How does a small helical protein grip a surface made largely of loops, where aromatic rings sit among amides, charged side chains and exposed backbone? Greasy groups need cover, while any polar group that gets buried needs a partner to replace water. That is the problem posed by this site on a CbrC family protein from Bacillota.

The target sequence, possibly one domain of the protein: MNIEEFKYFSNPIKNAEITDVKCQSCGSNENCLEGEYFDCGDDVVSVCLECLSKGKITVKIPDFIKNRIVNHLKETRYVKNDNQPEERADSLIDELSKNPPVPWIQYNDWPVCCGDFGRYLGEWGKDEIIKQAPDGNGKNYIISILDDFSRSKIDNVDYFWNDIGRNTAVFVFECINCSKYIAICQSY

The starting design, a 63-residue minibinder: MSEETFRELIEELRERFGLNEDRYEKFVNAATELWRFHPGLSYEEFEERFNNIARKILKKFPQ

All structures here are computed, so every effect on binding is a prediction rather than a measurement. Each trial edits the running best, and only improvements carry forward.

## Trial 1: E33F

Binder Glu33, on helix 2, packs against and hydrogen-bonds to target Gln106 and forms a salt bridge with target Lys153. What happens with phenylalanine there?

E33F is predicted to destabilize the complex severely. The binder can no longer be placed reliably, plausibly because the ring supplies neither polar interaction.

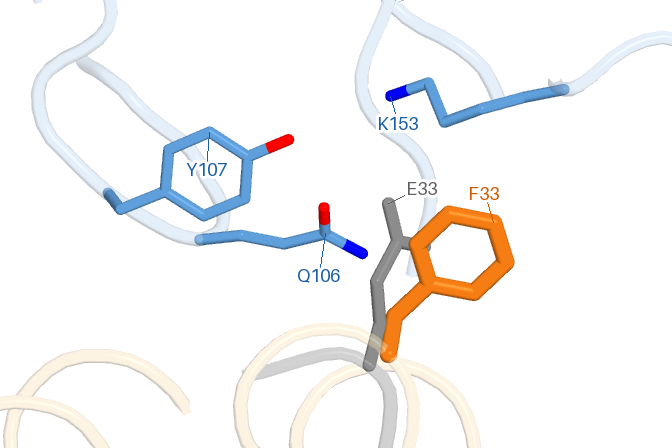
E33F, with the old side chain gray, the new one orange, and target Gln106, Tyr107 and Lys153 blue. Each close-up shows one of several predicted models, with close polar atoms joined by dashes; the text follows the consensus of the predictions, so the two can differ.

## Trial 2: A30T

How does threonine fare at binder Ala30, which rests against target Gln106 and Tyr188 from helix 2?

The modelled interaction gets weaker. Thr30 keeps Gln106 and reaches target Ile105 but leaves Tyr188, suggesting that a branched side chain fits awkwardly here.

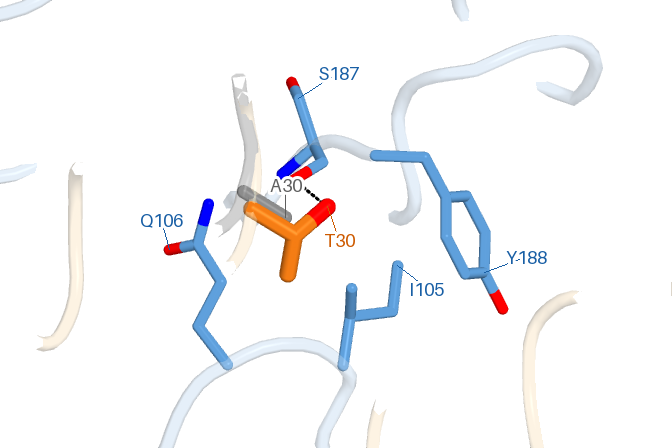
A30T among target Ile105, Gln106, Ser187 and Tyr188.

## Trial 3: K59Q

On helix 3, binder Lys59 forms a salt bridge with target Glu34. What does neutral glutamine do?

It weakens the modelled interaction. Gln59 only grazes Glu34, and binder Lys56 loses a hydrogen bond to the backbone of target Trp104. The charge pair probably steadies this end of the helix.

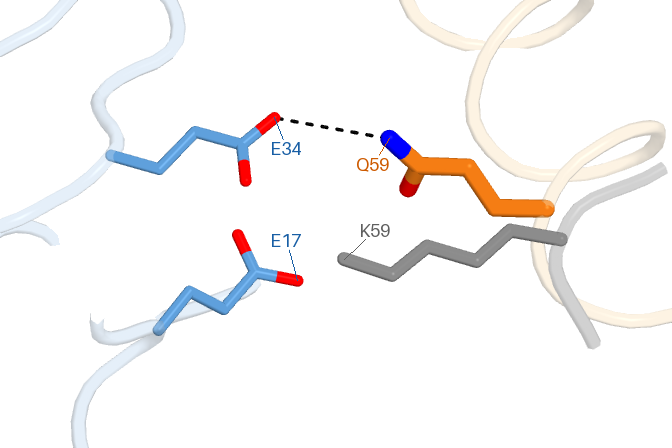
K59Q beside target Glu17 and Glu34.

## Trial 4: E33L

Can leucine stand in for binder Glu33, the partner of target Gln106 and Lys153?

The modelled interaction gets much weaker, and no dependable binding arrangement emerges. Two differently shaped hydrophobic residues now give the same result, which points to a need for glutamate's polar contacts.

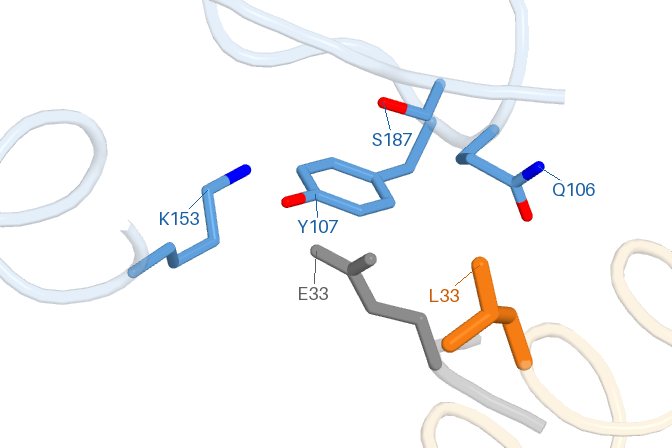
E33L near target Gln106, Tyr107 and Lys153.

## Trial 5: N52Q

Binder Asn52, on helix 3, touches and hydrogen-bonds to target Glu36. Does a longer amide matter?

Predicted stability is about the same, and the edit is dropped. Gln52 packs and hydrogen-bonds with both Glu36 and target Tyr37, but the cost of ordering a more flexible chain may cancel the gain.

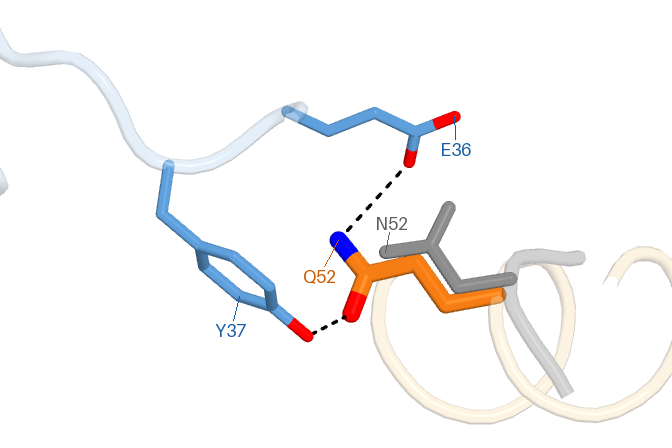
N52Q with target Glu36 and Tyr37.

## Trial 6: E48K+R49Y+N51Q

On the binder's helix 3, Glu48 sits near the like-charged target Asp42, Arg49 skims target Tyr37, Pro62, Gln106, Tyr107 and Asn108, and Asn51 has no lasting contact. What comes of changing all three?

The combination is predicted to stabilize the complex and becomes the running best. Lys48 hydrogen-bonds to the backbone of target Glu36, a residue Gln51 only brushes. Tyr49 settles against Tyr37, Tyr107 and Asn108, hydrogen-bonding to the last. Binder Leu41 now meets target Phe64, and binder Asn52 moves its hydrogen bond from Glu36 to Tyr37. Relieved repulsion and aromatic packing may both help, but their shares cannot be separated.

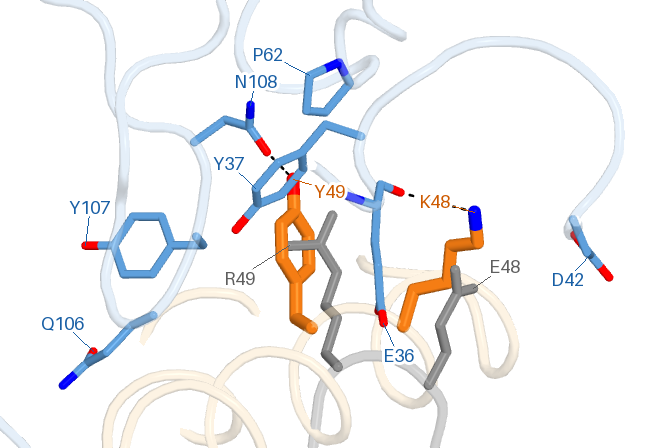
R49Y and E48K with target Glu36, Tyr37, Asp42, Tyr107 and Asn108.

## Trial 7: K26E+K48P+I53Y

Binder Lys26, on helix 2, hydrogen-bonds to target Asn167 and lies against Tyr188. On helix 3, Lys48 bonds to the target's Glu36 backbone and Ile53 touches its Gln106. How do glutamate, proline and tyrosine compare?

Together they are predicted to destabilize the complex. Tyr53 packs more widely and hydrogen-bonds to Gln106 and the backbone of target Ser187. However, Glu26 loses Asn167, Pro48 makes no steady contact, and binder Glu33 loses Gln106. The tyrosine may crowd out Glu33, and proline may strain the helix.

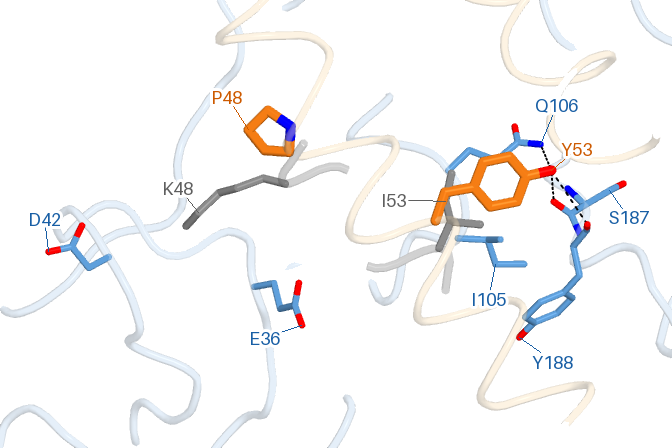
I53Y and K48P with target Glu36, Gln106, Ser187 and Tyr188.

## Trial 8: I57V

Binder Ile57 leans on target Tyr188 from helix 3. What if it is one carbon smaller?

The modelled interaction gets stronger, so I57V carries forward. Val57 still touches Tyr188, and binder Lys56 now joins it, although binder Lys48 loses its hydrogen bond to target Glu36. The smaller side chain may let its neighbours settle around the ring.

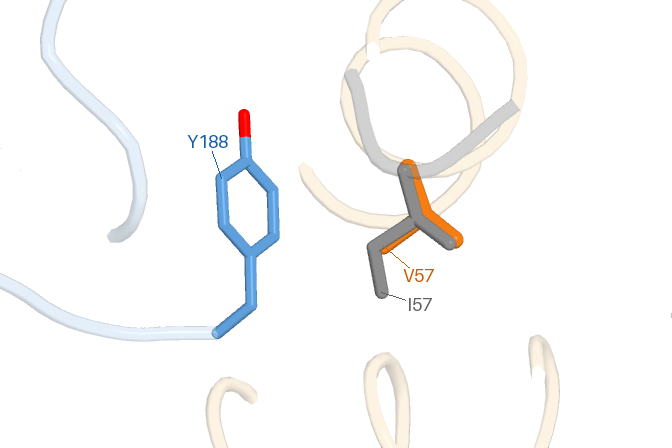
I57V next to target Tyr188.

## Trial 9: K26M

Can methionine do the job of binder Lys26, which hydrogen-bonds to target Asn167 and lies along target Tyr188?

The swap is predicted to destabilize the complex. Met26 keeps the packing but loses the bond, so lysine's charged tip probably matters. Binder Lys56 also slips off target Trp104 and Tyr188, and binder Lys60 loses a hydrogen bond to the target's Gly165 backbone.

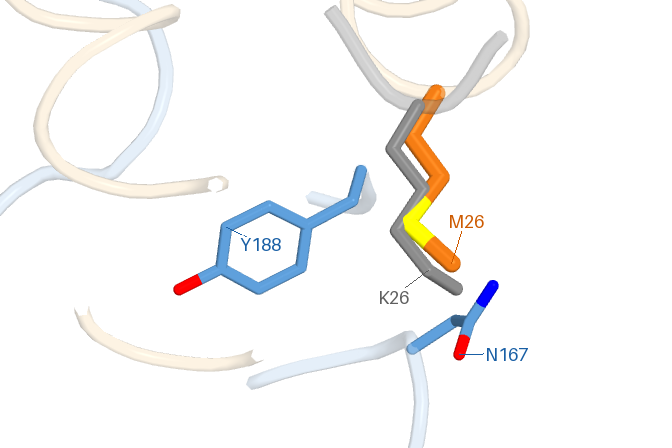
K26M with target Asn167 and Tyr188.

## Trial 10: K26R+R55V+K56R

Binder Lys26 contacts target Asn167 and Tyr188, while binder Arg55 grazes target Glu36. Binder Lys56 pairs with the target's Glu17, hydrogen-bonds to its backbone at Pro103 and Trp104, and packs against Trp104 and Tyr188. What follows from editing these three basic residues?

The result is a weaker modelled interaction. Arg26 keeps lysine's contacts, and Val55 has no stable partner. Arg56 retains the salt bridge and packs broadly but lacks the Pro103 bond. Binder Tyr49 and Lys59 lose target Tyr37 and Glu17, respectively. Helix 3 may shift, though no single edit can be blamed.

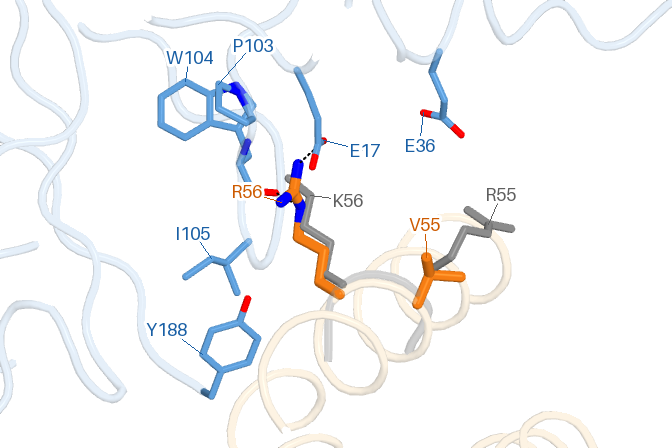
K56R and R55V with target Glu17, Glu36, Pro103, Trp104 and Tyr188.

## Trial 11: N52S

In the running best, binder Asn52 rests against target Tyr37. How does the shorter serine compare?

The modelled interaction is essentially unchanged, and asparagine stays. Ser52 hydrogen-bonds to target Glu36 and Tyr37, but binder Lys56 loses its links to target Glu17 and Pro103, perhaps an even trade.

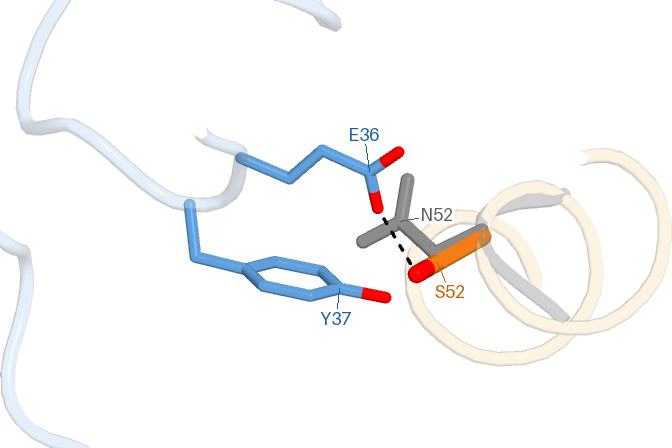
N52S beside target Glu36 and Tyr37.

## Trial 12: F37D

Binder Phe37, on helix 2, lies against target Phe149 and Lys153. What happens when a small acid replaces the ring?

F37D is predicted to stabilize the complex and joins the running best. Asp37 still touches Phe149 and adds packing and a hydrogen bond with target Tyr107, while binder Ala30 loses target Gln106. A polar partner for Tyr107 seems to be worth more here than hydrophobic bulk.

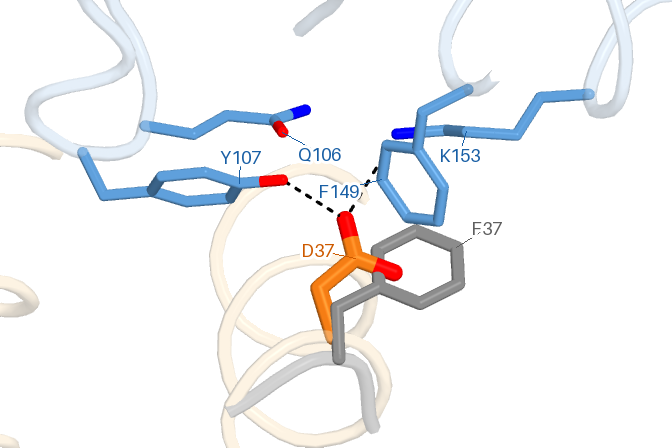
F37D among target Tyr107, Phe149 and Lys153.

## Trial 13: K26L+L34R+K60R

Binder Lys26 and Lys60 both touch target Tyr188, with Lys26 also bonding to target Asn167. Binder Leu34, on helix 2, meets target Tyr107. What does redistributing positive charge among these positions do?

The modelled interaction gets far weaker. Arg60 forms a salt bridge with target Glu123 and hydrogen bonds to the target's backbone at Gly165 and Arg166, but Leu26 loses Asn167. Arg34 still touches Tyr107, while binder Asp37 loses that ring and binder Leu41 leaves target Phe64. One possibility is that Arg34 disturbs this aromatic patch.

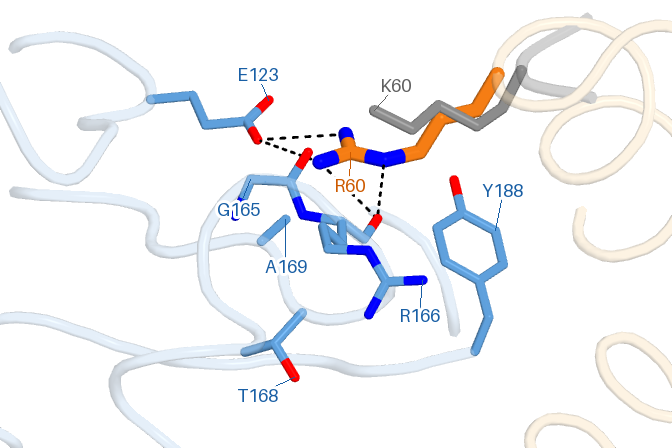
K60R with target Glu123, Gly165, Arg166 and Tyr188.

## Trial 14: I10T+H38L+N52S

Binder Ile10, on helix 1, has no regular target contact. The binder's loop residue His38 touches target Phe64 and Tyr107, and its Asn52 touches target Glu36 and Tyr37, hydrogen-bonding to the latter. Does editing them together matter?

Predicted stability holds about level, so the running best stays. Thr10 remains out of contact, Leu38 keeps both rings, and Ser52 bonds to both its neighbours. Losses elsewhere, including binder Glu33's salt bridge to target Lys153, may offset any benefit.

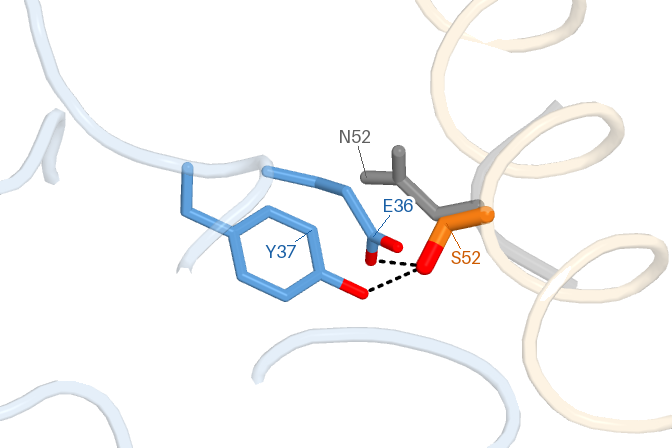
N52S near target Glu36 and Tyr37.

## Trial 15: Y49V

Binder Tyr49 sits against target Tyr37, Tyr107 and Asn108 and hydrogen-bonds to Asn108. Will valine serve?

This edit is predicted to destabilize the complex greatly. Val49 reaches both tyrosines but not Asn108, and binder Asp37 loses target Tyr107 and Phe149. Tyrosine's reach and hydroxyl probably support the neighbouring contacts as well as its own.

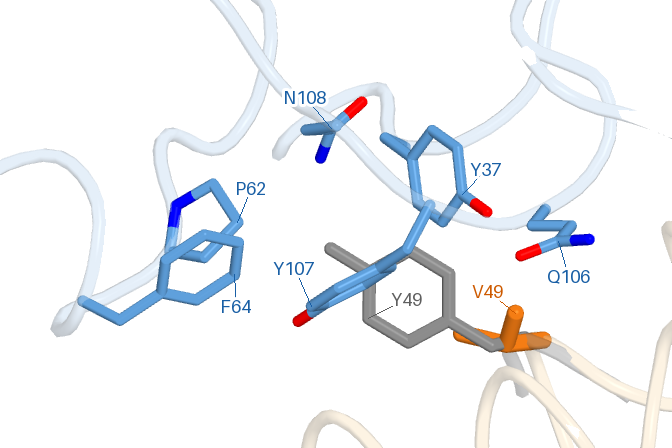
Y49V among target Tyr37, Tyr107 and Asn108.

## Trial 16: L34Y+Y49L+K60R

Binder Leu34 and Tyr49 share target Tyr107, with Tyr49 also engaging target Tyr37 and Asn108. What if they exchange identities while binder Lys60, against target Tyr188, becomes arginine?

The modelled interaction becomes much weaker, leaving no trustworthy arrangement from which to read contacts. Given Y49V, removing Tyr49 is a likely contributor.

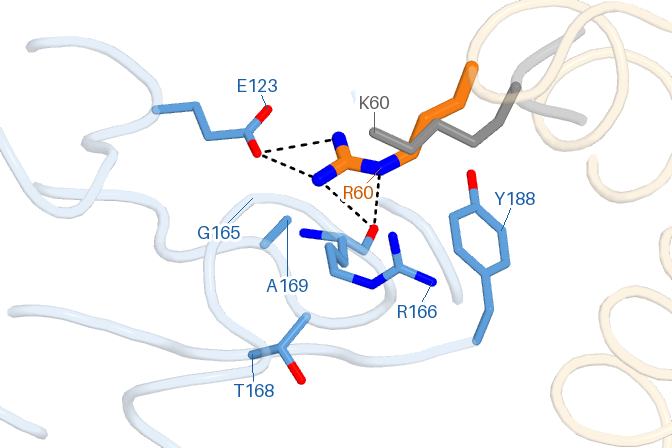
K60R near target Glu123, Gly165, Arg166 and Tyr188.

## Trial 17: A30F+H38R+I53F

Binder Ala30 touches target Tyr188, His38 touches target Phe64 and Tyr107, and Ile53 touches target Gln106. How do larger residues fare at all three?

They are predicted to destabilize the complex sharply. Arg38 gains a salt bridge with target Asp109 but approaches the positive target Arg68. Both phenylalanines press against Gln106, and binder Glu33 loses that residue and target Lys153. The added bulk may displace the glutamate.

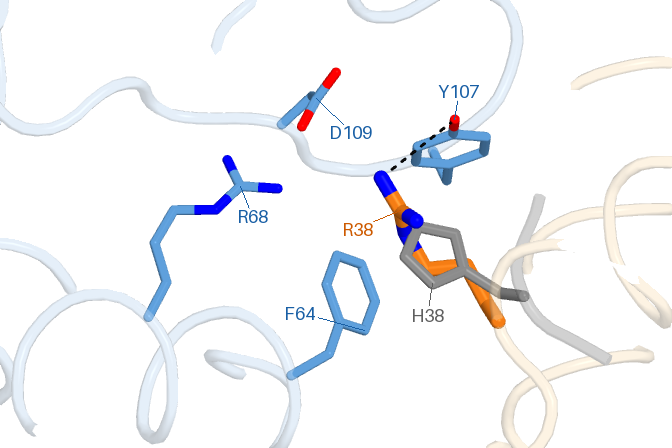
H38R with target Phe64, Arg68, Tyr107 and Asp109.

## The resulting design

The best design overall carries F37D+E48K+R49Y+N51Q+I57V. Its modelled interaction is far stronger than the starting design's, and its interface is predicted with confidence.

Its sequence: MSEETFRELIEELRERFGLNEDRYEKFVNAATELWRDHPGLSYEEFEKYFQNIARKVLKKFPQ

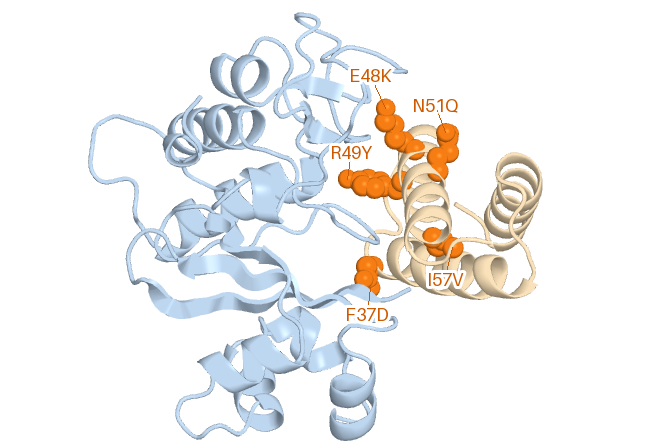
The final complex, with the target pale blue, the binder pale orange and side chains that differ from the start as orange spheres.

## What this target wants

On binder helix 2, the predictions favor specific polar partners: Lys26 for target Asn167, Glu33 for target Gln106 and Lys153, and Asp37 for target Tyr107. They also prefer a small alanine at position 30. Binder Leu34, His38 and Leu41 cover the target's Tyr107 and Phe64 patch.

On helix 3, they favor tyrosine at 49, reaching target Asn108, and compact valine at 57 against target Tyr188. Binder Lys56 and Lys59 supply positive charge to the target's Glu17 and Glu34 region. Position 52 is tolerant, accepting asparagine, glutamine or serine.

The predictions argue against hydrophobic replacements for binder Glu33, shrinking Tyr49, and removing the charge at 26 or 59. Added bulk at 34 and 53 is also suspect, though it appears only in combined edits. Above all, they favor preserving the contacts around target Gln106, Tyr107 and Asn108, because new contacts elsewhere repeatedly fail to make up for disrupting their hydrogen bonds.